A tyrosine on a short strand near the N-terminus is the landmark of this site on a toxin from Desulfuromonadia. Acidic residues, helices and a glutamine-rich loop surround it, and the binder is an antibody Fv. All structures and binding effects here come from computation, and none has been measured.

Target: MQEFHYFPTPNFAARLSKIEKHDPPGHARILGVIDRLLKNPGDADGWMHGAFQGRLKKYVGRRDYRLIYHWCELCRKEGKKFEDKCGFCQQVQDNSVVFFEIYHKNEANRI

Starting Fv: VH: QVQLQQPGTDLVKPGASVKLSCKASGYTFTSHRMHWVKQRPGQGLEWIGNINPSKGSINQNEKFKNKATLTVDKSSSTAYMHLSSLTSEDSAVYYCAIGGRGLDYWGQGTTLTVSS VL: DIVMTQSQKFMSTSVGDRVSVTCKASQNVAEVVAWYQQKPGQSPKALIYSASRRASGVPDRFTGSGSGTDFTLTISDVQSEDLTEYFCEQNYIAPFTFGGGTKLEIK

The two are predicted to dock like this:
Amino acid sequence: MQEFHYFPTPNFAARLSKIEKHDPPGHARILGVIDRLLKNPGDADGWMHGAFQGRLKKYVGRRDYRLIYHWCELCRKEGKKFEDKCGFCQQVQDNSVVFFEIYHKNEANRI
Amino acid sequence: QVQLQQPGTDLVKPGASVKLSCKASGYTFTSHRMHWVKQRPGQGLEWIGNINPSKGSINQNEKFKNKATLTVDKSSSTAYMHLSSLTSEDSAVYYCAIGGRGLDYWGQGTTLTVSS
Amino acid sequence: DIVMTQSQKFMSTSVGDRVSVTCKASQNVAEVVAWYQQKPGQSPKALIYSASRRASGVPDRFTGSGSGTDFTLTISDVQSEDLTEYFCEQNYIAPFTFGGGTKLEIK
Repeated sequence: MQEFHYFPTPNFAARLSKIEKHDPPGHARILGVIDRLLKNPGDADGWMHGAFQGRLKKYVGRRDYRLIYHWCELCRKEGKKFEDKCGFCQQVQDNSVVFFEIYHKNEANRI
Repeated sequence: QVQLQQPGTDLVKPGASVKLSCKASGYTFTSHRMHWVKQRPGQGLEWIGNINPSKGSINQNEKFKNKATLTVDKSSSTAYMHLSSLTSEDSAVYYCAIGGRGLDYWGQGTTLTVSS
Repeated sequence: DIVMTQSQKFMSTSVGDRVSVTCKASQNVAEVVAWYQQKPGQSPKALIYSASRRASGVPDRFTGSGSGTDFTLTISDVQSEDLTEYFCEQNYIAPFTFGGGTKLEIK
């Protein structure tokens, strides 16, 4: 079982830090989902629409949170599909999973 | 149990080349990138690069681009680092290591001595 | 290259104390920092990954914290075997880089 390289964007890291302060149990559940996705990034719950269209979504816990991510191996296989939207292509290893956003179910309008 | 076996010492002359080995066991060799790290006496650790054993793709520290070449032999579960044009600056301990979000398993290191 | 700076090369402490080793990154590395312990004549041993998560088998007295550029390894209830050297590492952006190390020694 191959483990992919963890690459949180600055936005993702900032939101993860805020959740740690205000919802420690939710933070622990998010870390568990991150761990699973780093072993199997294809295990998505769906695709994003709107500003993140085509990137992957994963629910956390009882669907309190959603993670928006993609992984560079698939992106590059598809001709660097998200290169202009991601912005990290030159900085990351080919086995990276890029985590773009965490949002709570009550924040869906912000996405 | 994960093991990364490296020869303990190697003594070489300046200007020569050497091929350092790292034999892996206790895990699926192709499931983790193999990292190489240099440590000179009294100095810190320097990341040389890593190699994907399945695909052969390499991420390498530019500092070592013309010094170190990383390869693997999947059939023997062995990673190699070839060091060329050796000088006294290449005398160091060289580690192989694997891991996910940290380097969890390290070889014992090969102490390379380049003597004039 | 991202420079990881451990400003204190040596720190004096006593068994039973609480000590904190610091590490500063030259740019934002999110929480993607690991800490290693190295005893004389041995390979480095992973203690912490992702800034705050303990590696398997690491005692609870080792804790990590930080995000962005400032990171701390804290050892509570220092034991005699902890009087050795510690390195931080960023593994966020290649080339991955290590701090210069901090040696804990007896006061």

Numbering runs sequentially along each chain, without an antibody scheme. Binder residues are marked heavy or light, and the rest, like that tyrosine, Tyr6, belong to the target. Each step mutates the parent sequence, meaning the best design so far.

The first step, heavy R101Q with light A94L, gives a better predicted binder than the starting sequence. Heavy Arg101 forms salt bridges with Glu3 and Asp35, while glutamine instead hydrogen-bonds to the backbone of Phe4 and Tyr6, as an amide can along an exposed strand. Light Ala94 only grazes Gln91, whereas leucine packs against Gln91 and Gln93 and gains a backbone hydrogen bond to Gln91. Either could be responsible, and both carry forward.

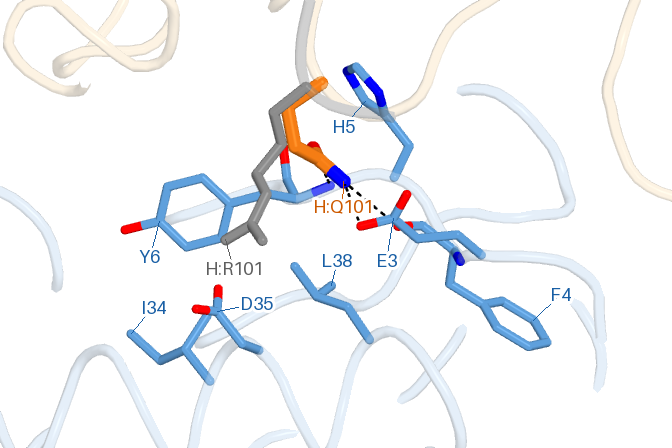
Heavy R101Q near Glu3, Phe4, Tyr6 and Asp35, with the old side chain gray, the new one orange and target residues blue. Only one of the repeated predictions is pictured each time, with dashes for its possible hydrogen bonds; only those that persist from model to model count as bonds in the text.

Light V32M, S50Y, R53K and Y92M make a far weaker predicted hit than the parent sequence. No reliable pose emerges, so the new contacts are unknown. Light Val32 and Tyr92 both cover Pro8 in the parent, and replacing them together may spoil that fit.

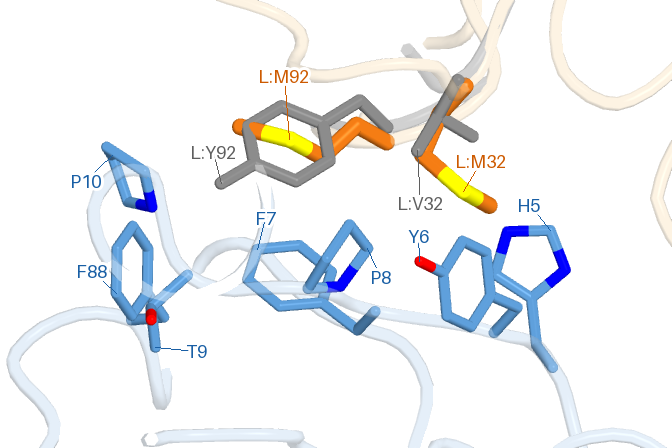
Light Y92M and V32M laid onto the parent's pose, near Tyr6, Phe7 and Pro8.

Put in heavy S31N with light V32L, S50Q and I93V, and predicted affinity falls. Light Leu32 keeps valine's contacts and light Gln50 adds packing on Tyr6, but the shorter light Val93 loses Phe88, a possible cause.

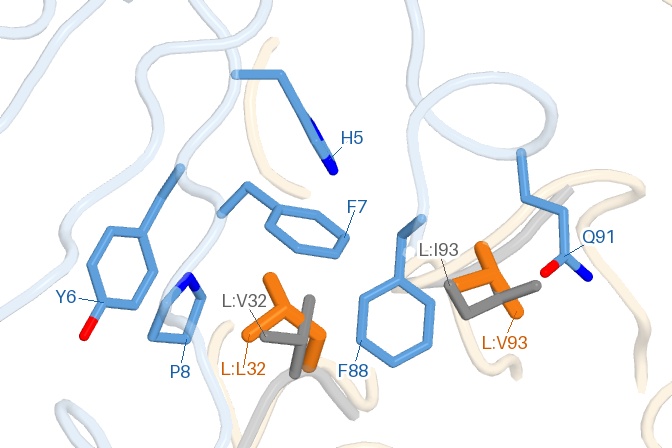
Light I93V and V32L near Tyr6, Phe7, Pro8, Phe88 and Gln91.

The heavy K55H, light I93G variant is a worse predicted binder than the parent sequence. Histidine loses the salt bridge to Glu73. Glycine has no side chain to replace isoleucine's packing against Phe7, Phe88 and Gln91.

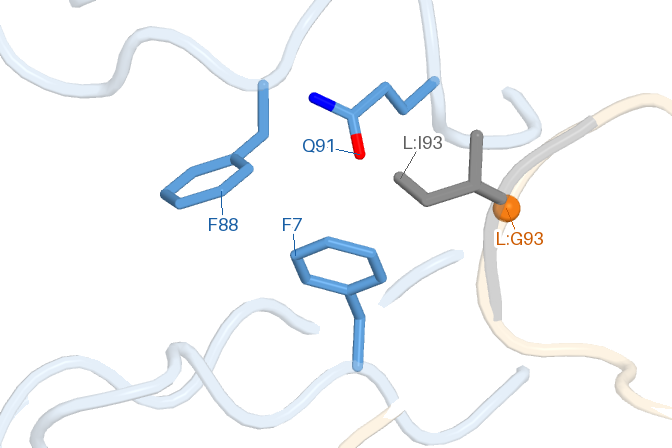
Light I93G near Phe7, Phe88 and Gln91.

Heavy G100T with light E31D and F96Y yields a stronger predicted hit. Threonine packs against Glu3 and His5, which glycine only brushes. Aspartate keeps the hydrogen bond to Tyr6 and adds contact with Ala13. Tyrosine retains the ring packing on Gln93 and adds a hydrogen bond, plausibly through its hydroxyl. The credit can't be divided, and all three join the parent sequence.

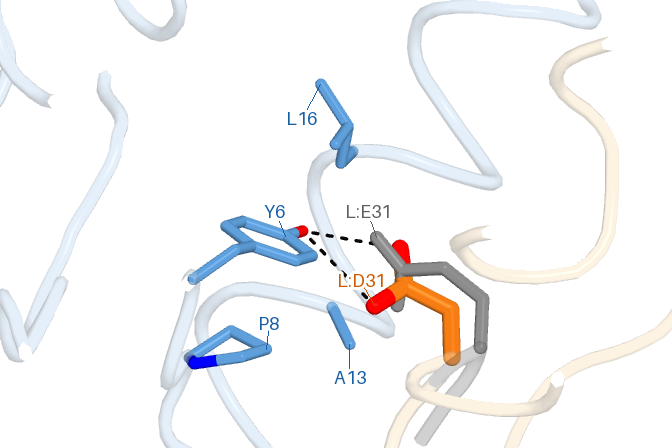
Light E31D near Tyr6, Pro8 and Ala13.

With heavy H32K, T100S and Q101R plus light L94V, predicted affinity holds. Heavy Lys32 and Arg101 gain salt bridges to Glu3 and Asp35 respectively, and heavy Ser100 hydrogen-bonds to Glu3. Against that, glutamine's bonds to the strand backbone go, as do threonine's packing and leucine's contact with Gln93. These may cancel out, and the parent sequence stays.

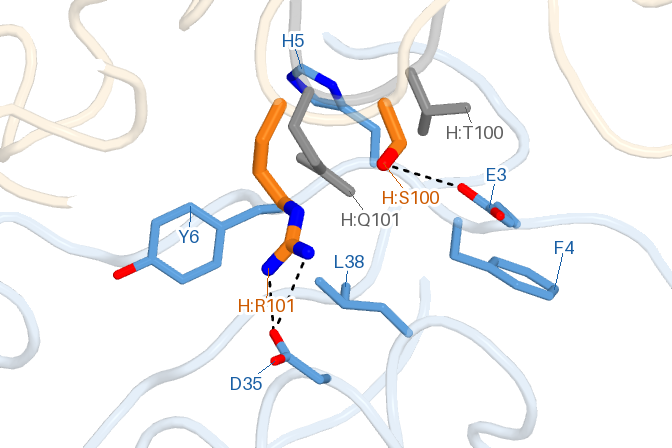
Heavy Q101R and T100S near Glu3, His5, Tyr6 and Asp35.

The heavy H32K, light D31F and A55V variant is predicted to bind worse. Lysine again pairs with Glu3, and light position 55 remains off the interface. Phenylalanine reaches Pro8 and Leu16 but cannot keep aspartate's hydrogen bond to Tyr6, so extra hydrophobic contact may be a poor exchange here.

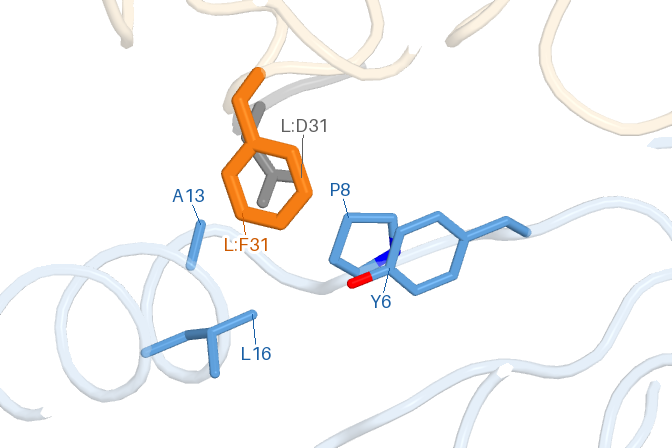
Light D31F near Tyr6, Pro8, Ala13 and Leu16.

Heavy N50H, T100G and Q101M with light D31I give a far weaker predicted hit. Histidine loses asparagine's hydrogen bond to Gln93, and glycine gives up the packing on Glu3 and His5. Methionine and isoleucine still touch Tyr6, but without their predecessors' hydrogen bonds. The combined loss of polar contacts probably matters.

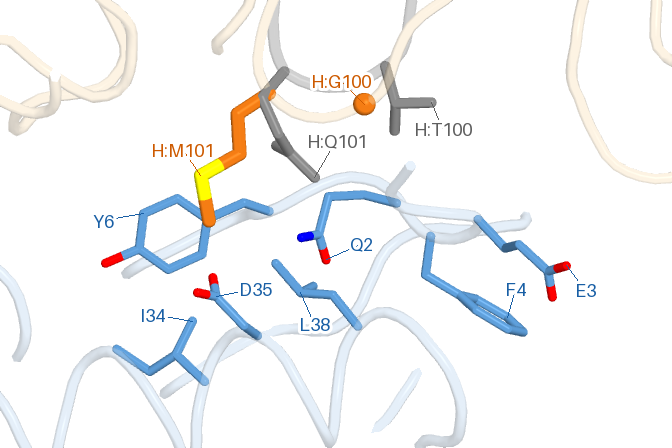
Heavy Q101M and T100G near Glu3, Phe4 and Tyr6.

Introduce heavy T100Q with light V32T, I93L and L94H, and predicted affinity drops sharply. The light replacements keep their contacts, and histidine even adds Val92. Heavy Gln100 bonds to the Phe4 backbone, while heavy Gln101 loses its bonds to Phe4 and Tyr6. The neighbors may compete for the strand, though the contacts hardly explain so large a drop.

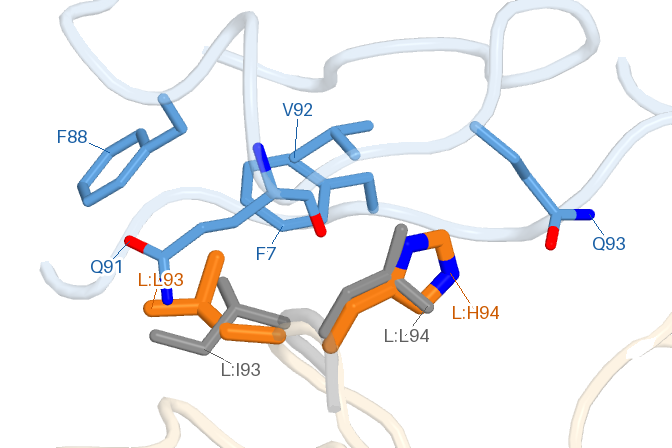
Light L94H and I93L near Phe7, Phe88, Gln91 and Gln93.

The heavy Y27L, light A30N and L94M variant is a worse predicted binder. Asparagine gains a hydrogen bond to the Pro8 backbone, methionine adds Val92, and heavy position 27 stays out of contact. Heavy Thr100 and Gln101 lose their packing on His5, but the cause is unclear.

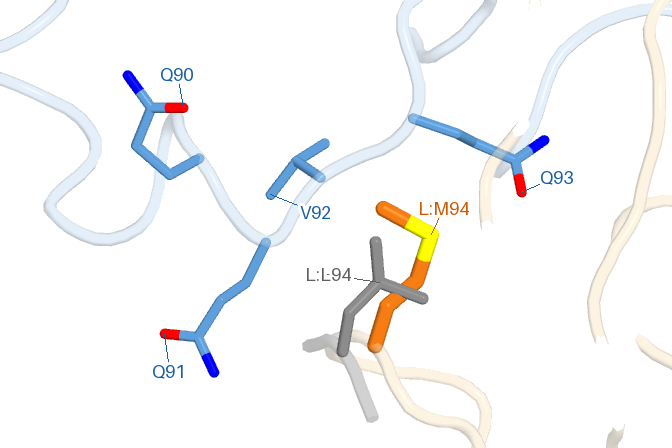
Light L94M near Gln91, Val92 and Gln93.

Heavy N50S with light S50Y and L94Q makes a much weaker predicted hit. Heavy Ser50 no longer reaches Gln93, and light Gln94 loses leucine's packing and backbone bonds to Gln91. Light Tyr50 merely keeps serine's contact with Tyr6. The likeliest problem is a looser grip on the glutamine-rich loop.

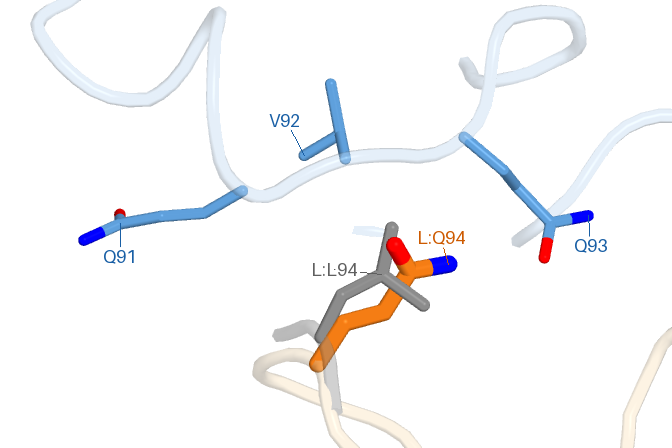
Light L94Q near Gln91, Val92 and Gln93.

Add heavy K55Y and I98F, and predicted affinity is about level, leaving the parent sequence in place. Tyrosine gives up the Glu73 salt bridge, and heavy position 98 makes no steady contact either way. The bridge seems dispensable, although new hydrogen bonds from heavy Ser31 to Glu3 and heavy Asn52 to Gln2 may compensate.

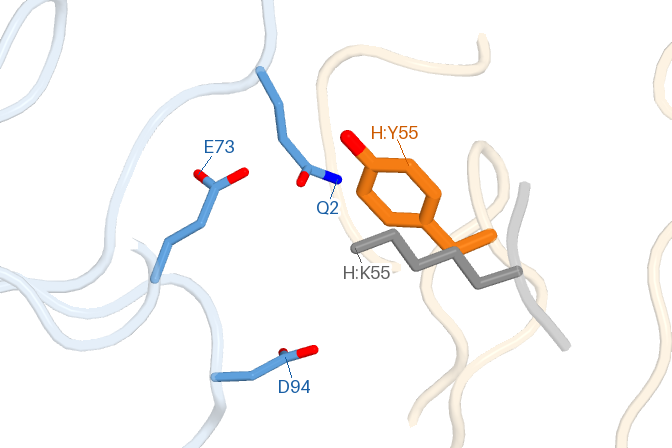
Heavy K55Y near Gln2, Glu73 and Asp94.

The light I93M and L94V variant is predicted to be a worse binder. Methionine keeps Phe88 and Gln91 but loses Phe7, and valine loses Gln93. Since L94V also appears in an earlier tie, suspicion leans toward methionine, whose flexible chain may fit less snugly than branched isoleucine.

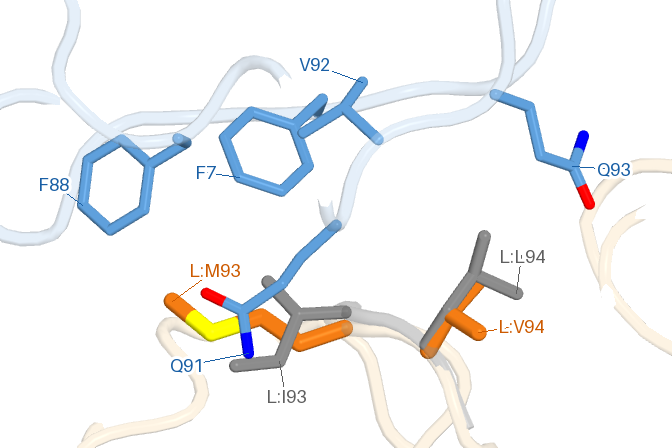
Light I93M and L94V near Phe7, Phe88, Gln91 and Gln93.

Heavy H32R and Q101F with light Y92T produce a far weaker predicted hit. Arginine gains a salt bridge to Glu3, but phenylalanine packs on Tyr6 and Leu38 without glutamine's backbone bonds. Threonine keeps Phe7 while losing tyrosine's packing and hydrogen bond at Pro8. Both losses loosen the hold on the same stretch of target.

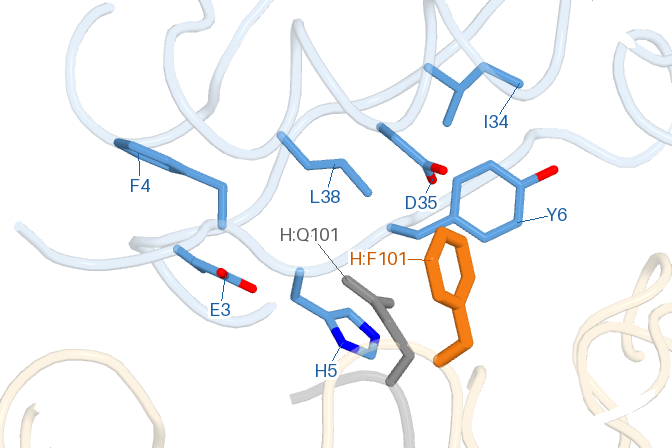
Heavy Q101F near Phe4, Tyr6 and Leu38.

Put in heavy Y105V and light I93S, and predicted affinity declines. Heavy position 105 has no steady target contact before or after. Small, polar serine keeps Gln91 but loses Phe7 and Phe88, again suggesting that these rings need a hydrophobic partner.

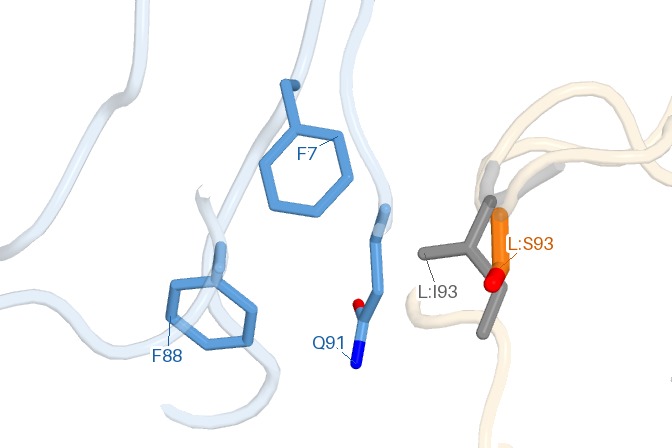
Light I93S near Phe7, Phe88 and Gln91.

The light A30P, R53G and Y92W variant is a far worse predicted binder. Proline adds packing on Pro8, Pro10 and Ala13, and tryptophan extends tyrosine's contacts to Pro10 and Phe88. Glycine, however, gives up arginine's salt bridge to Asp35 and packing on Leu31. That loss may dominate, or the bulkier residues may shift the fit, since heavy Gln101 also stops packing on His5 and Tyr6.

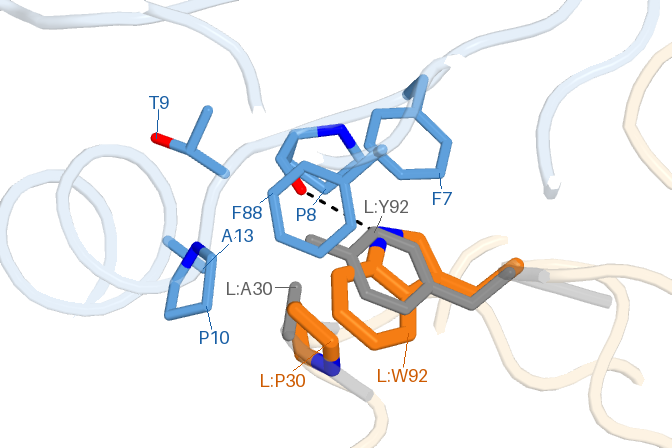
Light Y92W and A30P near Phe7, Pro8, Pro10 and Phe88.

Heavy H32K and G102K with light S52T and L94V give a stronger predicted hit, and all four are kept. Heavy Lys32 only grazes Met1, light Thr52 brushes Glu20, and heavy Lys102 has no steady contact. Valine loses Gln93 but keeps the backbone bonds to Gln91. The benefit may be indirect, as heavy Ser31 now bonds to the Gln2 backbone, heavy Arg33 packs on Met1, and heavy Gln101 adds a hydrogen bond to Glu3.

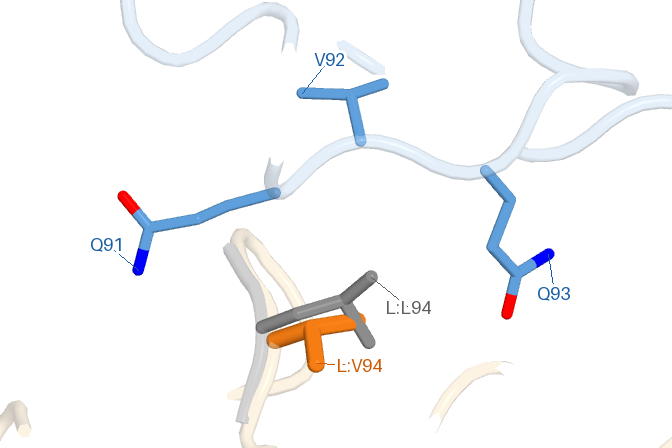
Light L94V near Gln91, Val92 and Gln93.

That variant is the best overall, with a confidently modelled interface and far better predicted binding than the start.

Final Fv: VH: QVQLQQPGTDLVKPGASVKLSCKASGYTFTSKRMHWVKQRPGQGLEWIGNINPSKGSINQNEKFKNKATLTVDKSSSTAYMHLSSLTSEDSAVYYCAIGTQKLDYWGQGTTLTVSS VL: DIVMTQSQKFMSTSVGDRVSVTCKASQNVADVVAWYQQKPGQSPKALIYSATRRASGVPDRFTGSGSGTDFTLTISDVQSEDLTEYFCEQNYIVPYTFGGGTKLEIK

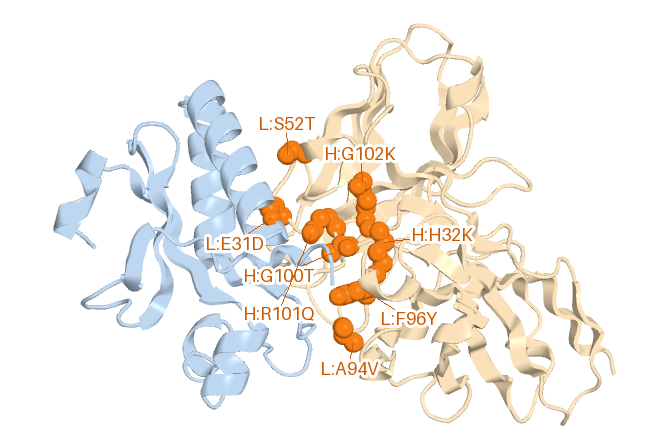
The whole final complex, with the target pale blue, the binder pale orange and side chains that differ from the start as orange spheres.

Mutations always come in groups here, so preferences at single positions are inferences. Along the stretch from Glu3 to Pro8, the predictions favor hydrogen bonding combined with close packing: threonine at heavy 100, glutamine at heavy 101, a short acid at light 31, valine at light 32 and tyrosine at light 92. Phe7 and Phe88 are best served by branched, hydrophobic isoleucine at light 93.

At Gln91, they favor leucine or valine at light 94 with the backbone bonds intact, and at Gln93, hydrogen bonds from heavy Asn50 and light Tyr96. Light Arg53 and heavy Arg33 supply positive charge opposite Asp35 and Asp94, while the Glu73 bridge looks more negotiable.

The changes to avoid, on these predictions, are shrinking light 93, stripping light 53 of its side chain, and replacing the hydrogen-bonding groups at heavy 101 or light 31 with purely hydrophobic ones.